Side-chain changes in a minibinder against a BetI-type repressor domain

The surface covered by the binder was a largely helical face of a BetI-type transcriptional repressor C-terminal domain-containing protein from Burkholderia ubonensis, where hydrophobic side chains lay among arginines and glutamates. All structures and binding changes described here are a computational model's predictions, not observations.

Target sequence: MIQPAIMSSARAHVRITIEIGVEATRNDDIAALFVANESLVKGRLAALVKRGIAQRRIDRTLKPDLTAAWLLALTEGAFMRVASEPGFKMKANTQMLRLIIQRMLRPQ

Starting binder, 87 residues: FFGFYAYFLLVLVKGIIDDDDDDDDDDDDFVDELIKEMKKSTIKFLEKLKEFFEKLVNSSSPGGSDSDRYKEIVEILKSMIEELKKP

This is the structural model for those sequences.
Amino acid sequence: MIQPAIMSSARAHVRITIEIGVEATRNDDIAALFVANESLVKGRLAALVKRGIAQRRIDRTLKPDLTAAWLLALTEGAFMRVASEPGFKMKANTQMLRLIIQRMLRPQ
Amino acid sequence: FFGFYAYFLLVLVKGIIDDDDDDDDDDDDFVDELIKEMKKSTIKFLEKLKEFFEKLVNSSSPGGSDSDRYKEIVEILKSMIEELKKP
């Protein structure tokens, strides 16, 4: 079934993320790759938030850089939960994450 | 953590911003280009990680547990790259 393969792929992705993270704690070249990628990702997320604020689709009181960092943290936490919690229902929790993000960004 | 998940987060946030409001925004090209560039940079990031772990395979003892672990990491990174390159 395609859906079980997707769930298996997500769990494998999270496990390898942990293993690479462990290697990064003792390898400066890997750590530098992570830092550069995180900076790029957050910059692009911040640009998207800033665009949404300009279009009045995102709450103008949000600081784009901090919002981007918290969006990334939420997503990373959700994926870590897939690996850590038996019975974590991916579909229902993805729907909840989307709702949380929508409420976070919603204009006041 | 890894840019792979951030690509999908960008797609999600774009979907929230574009939420069925019938305002056709001329900024569609900006967001589309941002997502395209993110996909490219994510592939490049994963390729650099794969290259690094390939070097660790080559410098580790053949048949050792470290070598097998690094090979598994390389195969999973290759799979992630191939998935992102699909149309």

The binder had three helices. The first laid hydrophobic residues against target Phe34, Val41, Leu45, Leu71, Leu72 and Phe79, then led through a run of aspartates into the second, which stretched from target Arg51 to Glu23. The third covered target Ile16 and Ile20. Each design was made from, and compared with, the best so far, called the parent sequence.

With G15D, in the first helix, predicted binding improved. The glycine had made no steady contact, whereas the aspartate just reached target Arg98, and binder Asp28 gained a hydrogen bond to target Gln55. An acid beside an arginine may have been favorable even with so little contact. The change was carried forward.

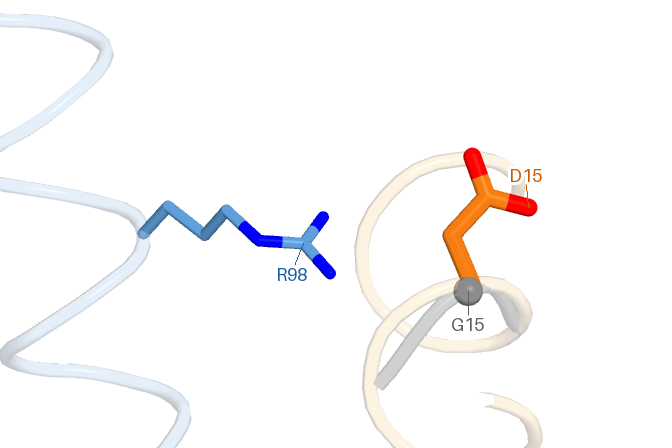
G15D beside target Arg98, with the old side chain gray, the new one orange and target residues blue, as in all close-ups. Only one of the repeated predictions is pictured each time, with dashes for its possible hydrogen bonds; some don't hold up in repeat predictions, and the text doesn't count them.

D27L, in the second helix, strengthened the modelled interaction. Asp27 had paired with target Arg51 in the starting model but had no steady partner in the parent sequence. Leucine rested against target Arg51, Gly52 and Arg57, probably exploiting the arginines' aliphatic stems and the space over the glycine. This change was also kept.

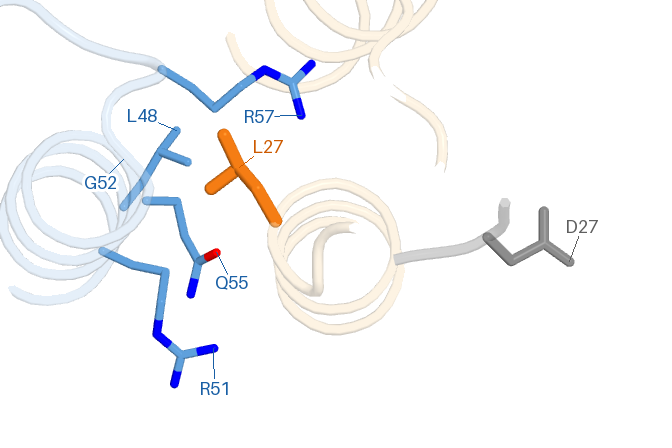
D27L near target Arg51, Gly52 and Arg57, with the old binder superimposed on the new pose.

F53I, further along that helix, left predicted binding essentially unchanged. The ring had covered target Ile20, Glu23 and Ile30, while isoleucine reached only Ile20. New contacts, including a hydrogen bond from binder Tyr70 to target Glu23, may have compensated. The parent sequence stayed.

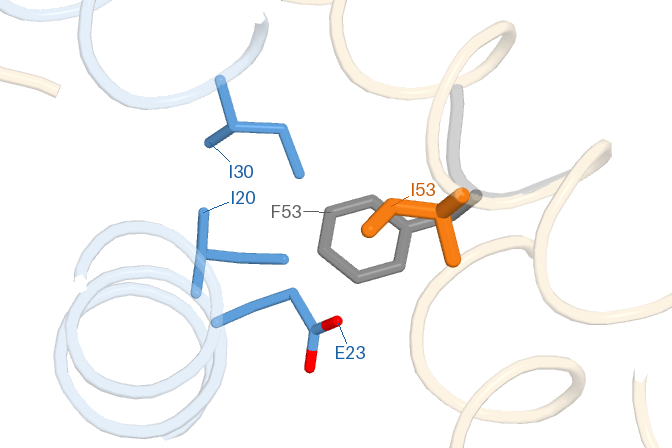
F53I with target Ile20, Glu23 and Ile30.

A design combining F1L and I76P was comparable by the score and was set aside. At the N-terminus, leucine kept target Thr17 but exchanged Phe34 for Ile16. In the third helix, proline touched target Ile16 as isoleucine had. Proline tends to distort helices, and binder Glu72 did lose its salt bridge to target Arg15, but no net penalty appeared.

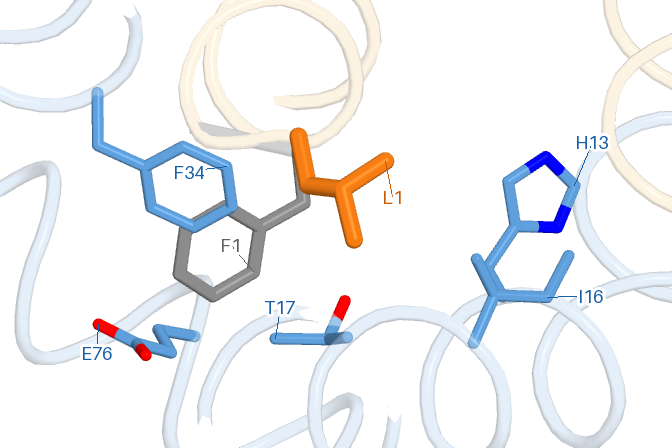
F1L among target Ile16, Thr17 and Phe34.

V31D, in the second helix, was expected to hurt binding and was rejected. Valine had only grazed target Leu48; aspartate lay against it and formed a salt bridge with target Arg51. Placing a carboxylate against a leucine plausibly cost more in lost hydration than the ion pair returned.

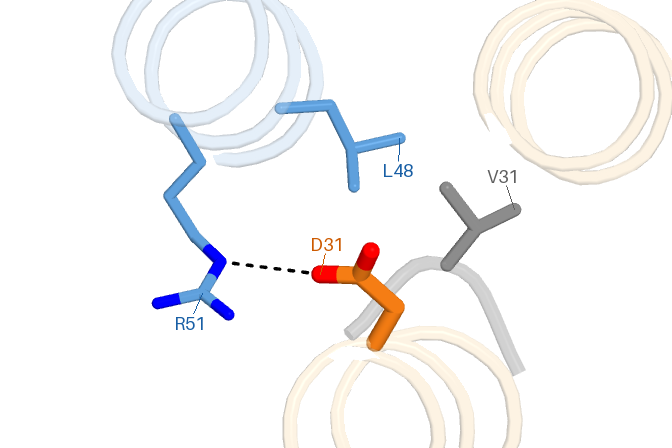
V31D beside target Leu48 and Arg51.

After D25G, the modelled interface neither improved nor deteriorated, and the parent sequence stood. Neither residue, at this position early in the second helix, held a steady contact with the target, so this aspartate appeared dispensable.

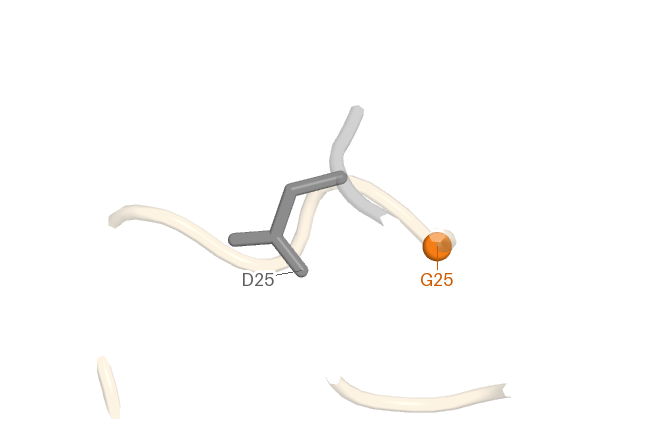
D25G, with the old binder superimposed on the new pose and no target residue near enough to draw.

L9F, midway along the first helix, reduced predicted binding and was discarded. Phenylalanine kept the leucine's contacts with target Leu45 and Leu71 and added Thr75 and Ile101. Extra contacts alone could not explain a loss; the rigid ring may have fitted this hydrophobic site poorly.

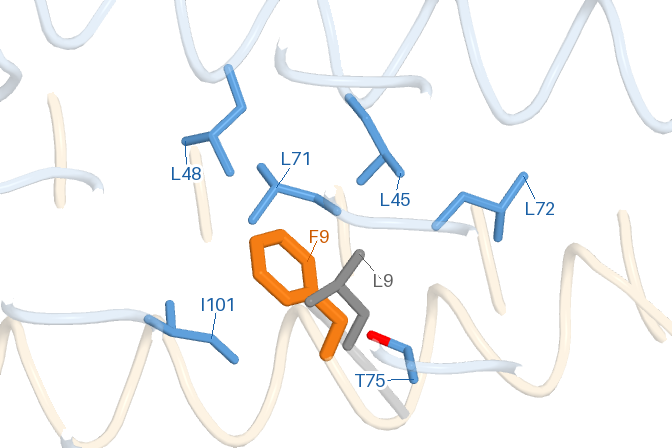
L9F among target Leu45, Leu71, Thr75 and Ile101.

F45I made no appreciable difference to predicted binding and was not adopted. From the second helix, phenylalanine had spanned target Leu33, Phe34 and Asn37, whereas isoleucine met only Asn37. New backbone hydrogen bonds between binder Phe2 and Gly3 and target Asn37 may have offset the lost coverage.

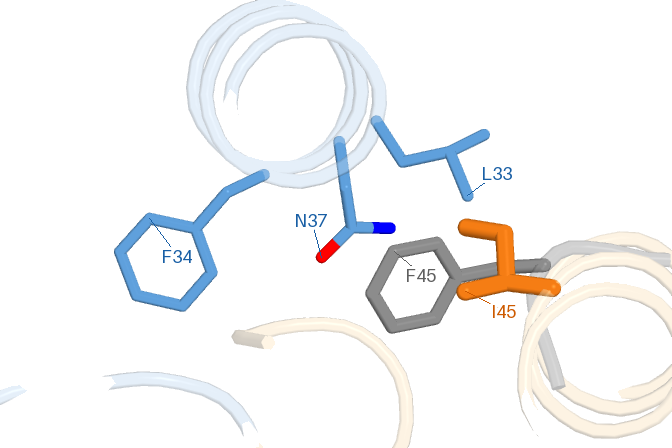
F45I with target Leu33, Phe34 and Asn37.

The design carrying L77A was level with the parent sequence by the score, and did not replace it. Shortening this third-helix side chain gave up target Ile20 for a glancing contact with Ile16, suggesting that the leucine was not essential to covering that patch.

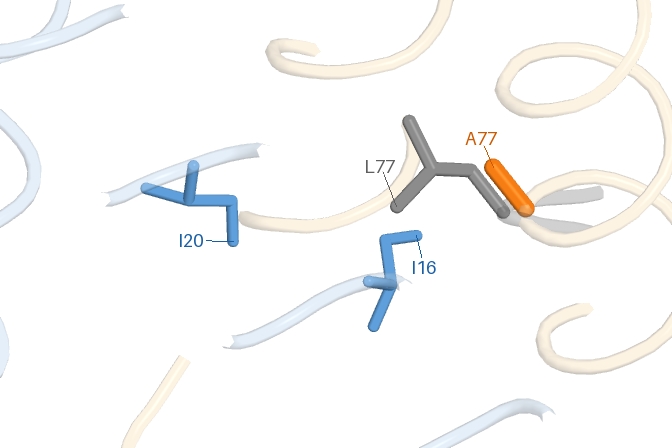
L77A near target Ile16 and Ile20.

When Y5F and F53M were made together, the modelled interaction held steady, and neither was kept. Removing the hydroxyl at position 5 ended a hydrogen bond to target Thr17, but the ring stayed on Glu76 and Phe79 and gained His13. Methionine at 53, like isoleucine earlier, retained only target Ile20, which again seemed sufficient.

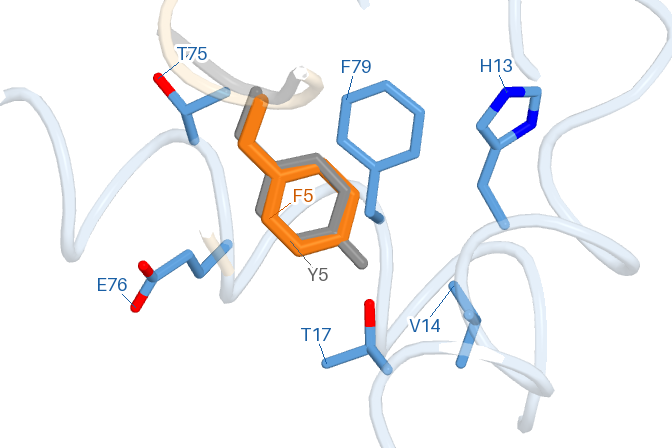
Y5F among target His13, Thr17, Glu76 and Phe79.

With L10K and L12F, both in the first helix, the modelled interface deteriorated, and the pair was dropped. The binder shifted on the target. Position 10 lost target Leu45 and found no steady replacement, while position 12 moved from target Ile2, Leu97 and Arg98 to Ala10, Met90 and Thr94. Either the new charge or the added bulk could have displaced the helix.

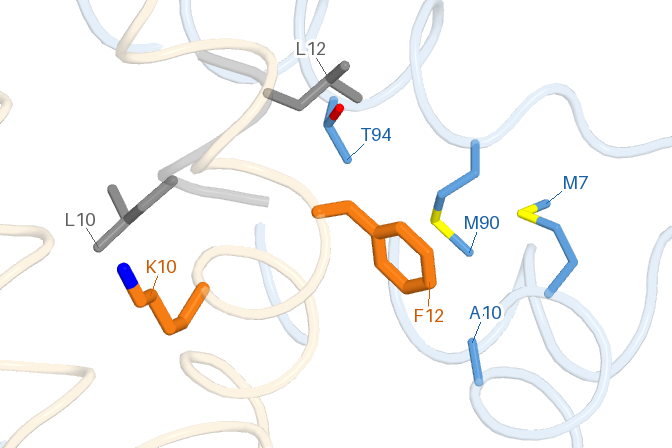
L12F and L10K with target Ala10, Met90 and Thr94, the old binder superimposed on the new pose.

L9M with I73L gave about the same predicted binding, so the parent sequence remained. Methionine kept target Leu45 and Leu71 and added Thr75; being flexible, it may have adapted where phenylalanine could not, although it was not tested alone. In the third helix, Leu73 held target Ile16 but traded Ile20 for Glu19.

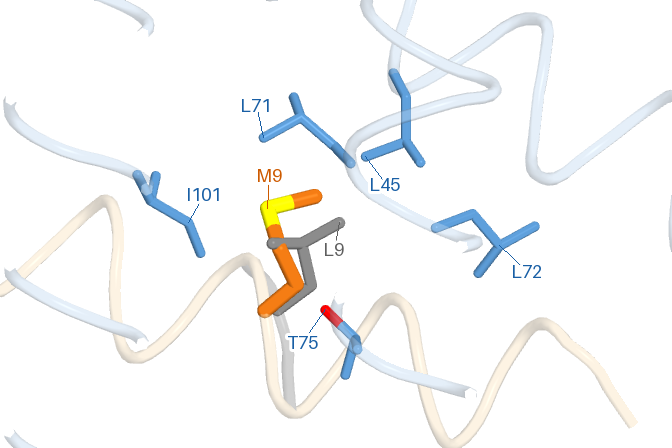
L9M among target Leu45, Leu71 and Thr75.

The combination of F2S and M80K was superior by the score. At the start of the first helix, phenylalanine had lain against target Glu38 and Glu76. Serine hydrogen-bonded to Glu38, made a backbone hydrogen bond with Glu76 and touched Leu72, while binder Phe4 settled onto target Thr17, Ile20 and Phe34. In the third helix, lysine only brushed target His13, where methionine had packed. A small hydroxyl plausibly suited the glutamates better than a ring, but neither change was isolated. Both entered the parent sequence.

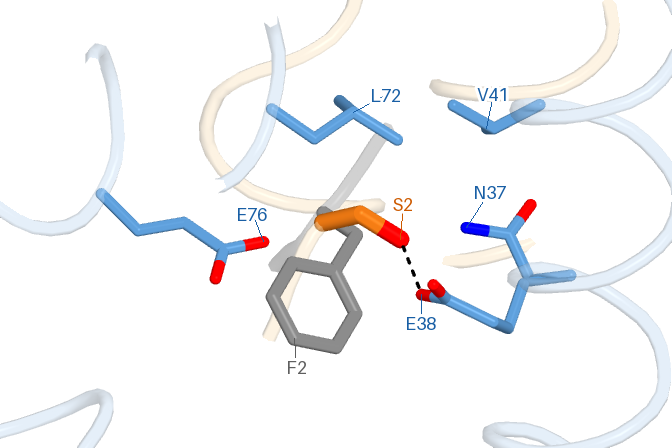
F2S among target Glu38, Leu72 and Glu76.

D19N, at the end of the first helix, had no clear effect on predicted binding and was not retained. The aspartate's salt bridge with target Arg98 dwindled to a faint contact. Binder Asp15, near the same arginine, may have made this charge redundant.

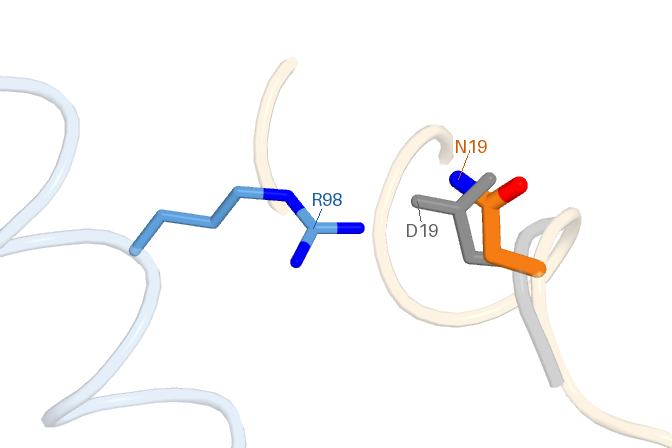
D19N beside target Arg98.

Pairing F8I with D19N left the modelled interaction about as strong, and the parent sequence was unaltered. In the first helix, isoleucine kept target Thr75 and Phe79, lost Ile2, Met7 and Thr94, and gained Ile6. Asn19 again lacked the salt bridge. Binder Phe1 took over target Thr17 and Ile20 from binder Phe4.

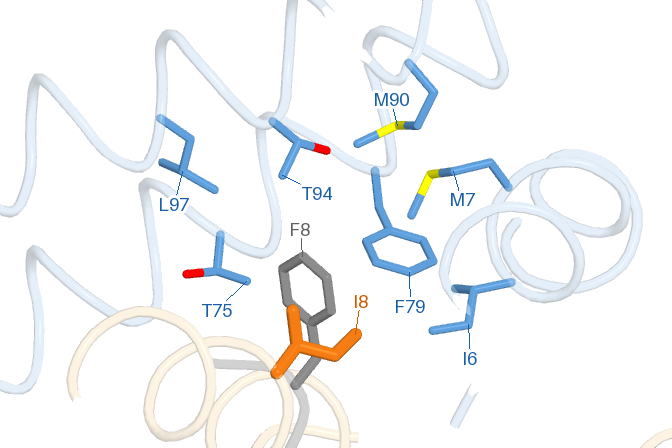
F8I with target Ile6, Met7, Thr75, Phe79 and Thr94.

F8I alone was expected neither to help nor to hurt, and was left out. Isoleucine held target Ile2, Thr75 and Phe79 but not Met7 or Thr94, and binder Phe1 again stood in for Phe4. The ring's longer reach therefore seemed optional.

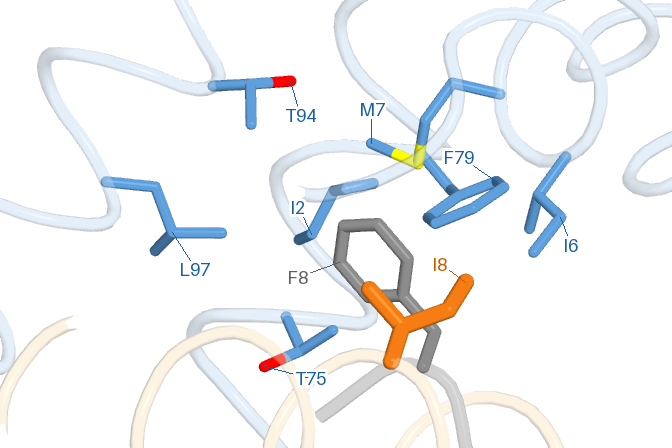
F8I with target Ile2, Met7, Thr75, Phe79 and Thr94.

Under I73Y, predicted binding was much as before, and the change was not taken up. Tyrosine preserved the contacts with target Ile16 and Ile20, reached Glu23 and hydrogen-bonded to Glu19. Losses elsewhere, including the hydrogen bond from binder Tyr5 to target Thr17, may have cancelled the gain.

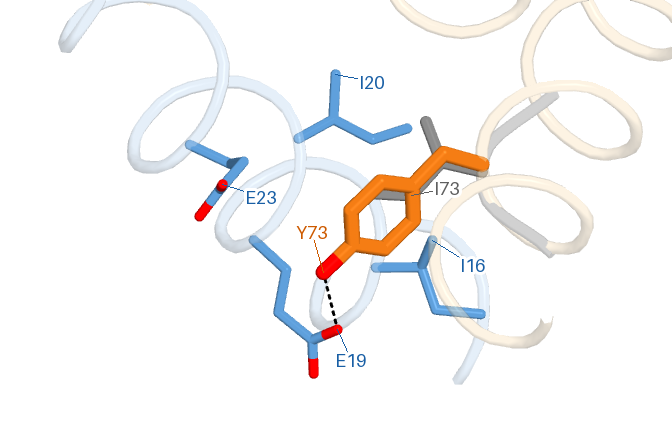
I73Y among target Ile16, Glu19, Ile20 and Glu23.

The best design overall carried F2S, G15D, D27L and M80K. Its predicted binding was far stronger than that of the starting binder, and its interface was modelled with confidence.

Final sequence: FSGFYAYFLLVLVKDIIDDDDDDDDDLDDFVDELIKEMKKSTIKFLEKLKEFFEKLVNSSSPGGSDSDRYKEIVEILKSKIEELKKP

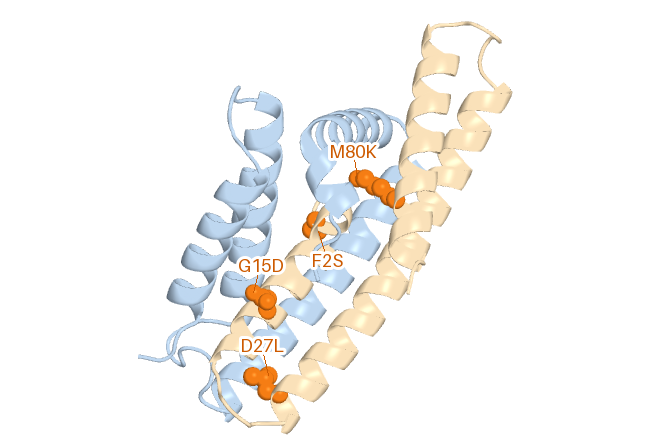
The final complex, with the target pale blue, the binder pale orange and the side chains that differ from the start as orange spheres.

The predictions favored a hydrophobic first helix at the center of the interface: leucine, or perhaps methionine, at binder position 9 against target Leu45 and Leu71, a ring at 5 on target Phe79, and phenylalanine or isoleucine at 8 on target Thr75. Around it they favored an acid at 15, salt-bridged to target Arg98 in the final model, leucine at 27 across target Arg51 and Arg57, and serine at 2 between target Glu38 and Glu76, the last supported only together with lysine at 80. Binder positions 45, 53, 73 and 77 covered the patch from target Ile16 to Asn37 but accepted other hydrophobic residues with little predicted effect.

The predictions disfavored phenylalanine at binder position 9, aspartate at 31 against target Leu48, and lysine at 10 combined with phenylalanine at 12. Extra contacts or salt bridges did not reliably strengthen modelled binding, and matching each side chain's size and polarity to its surroundings appeared to matter more.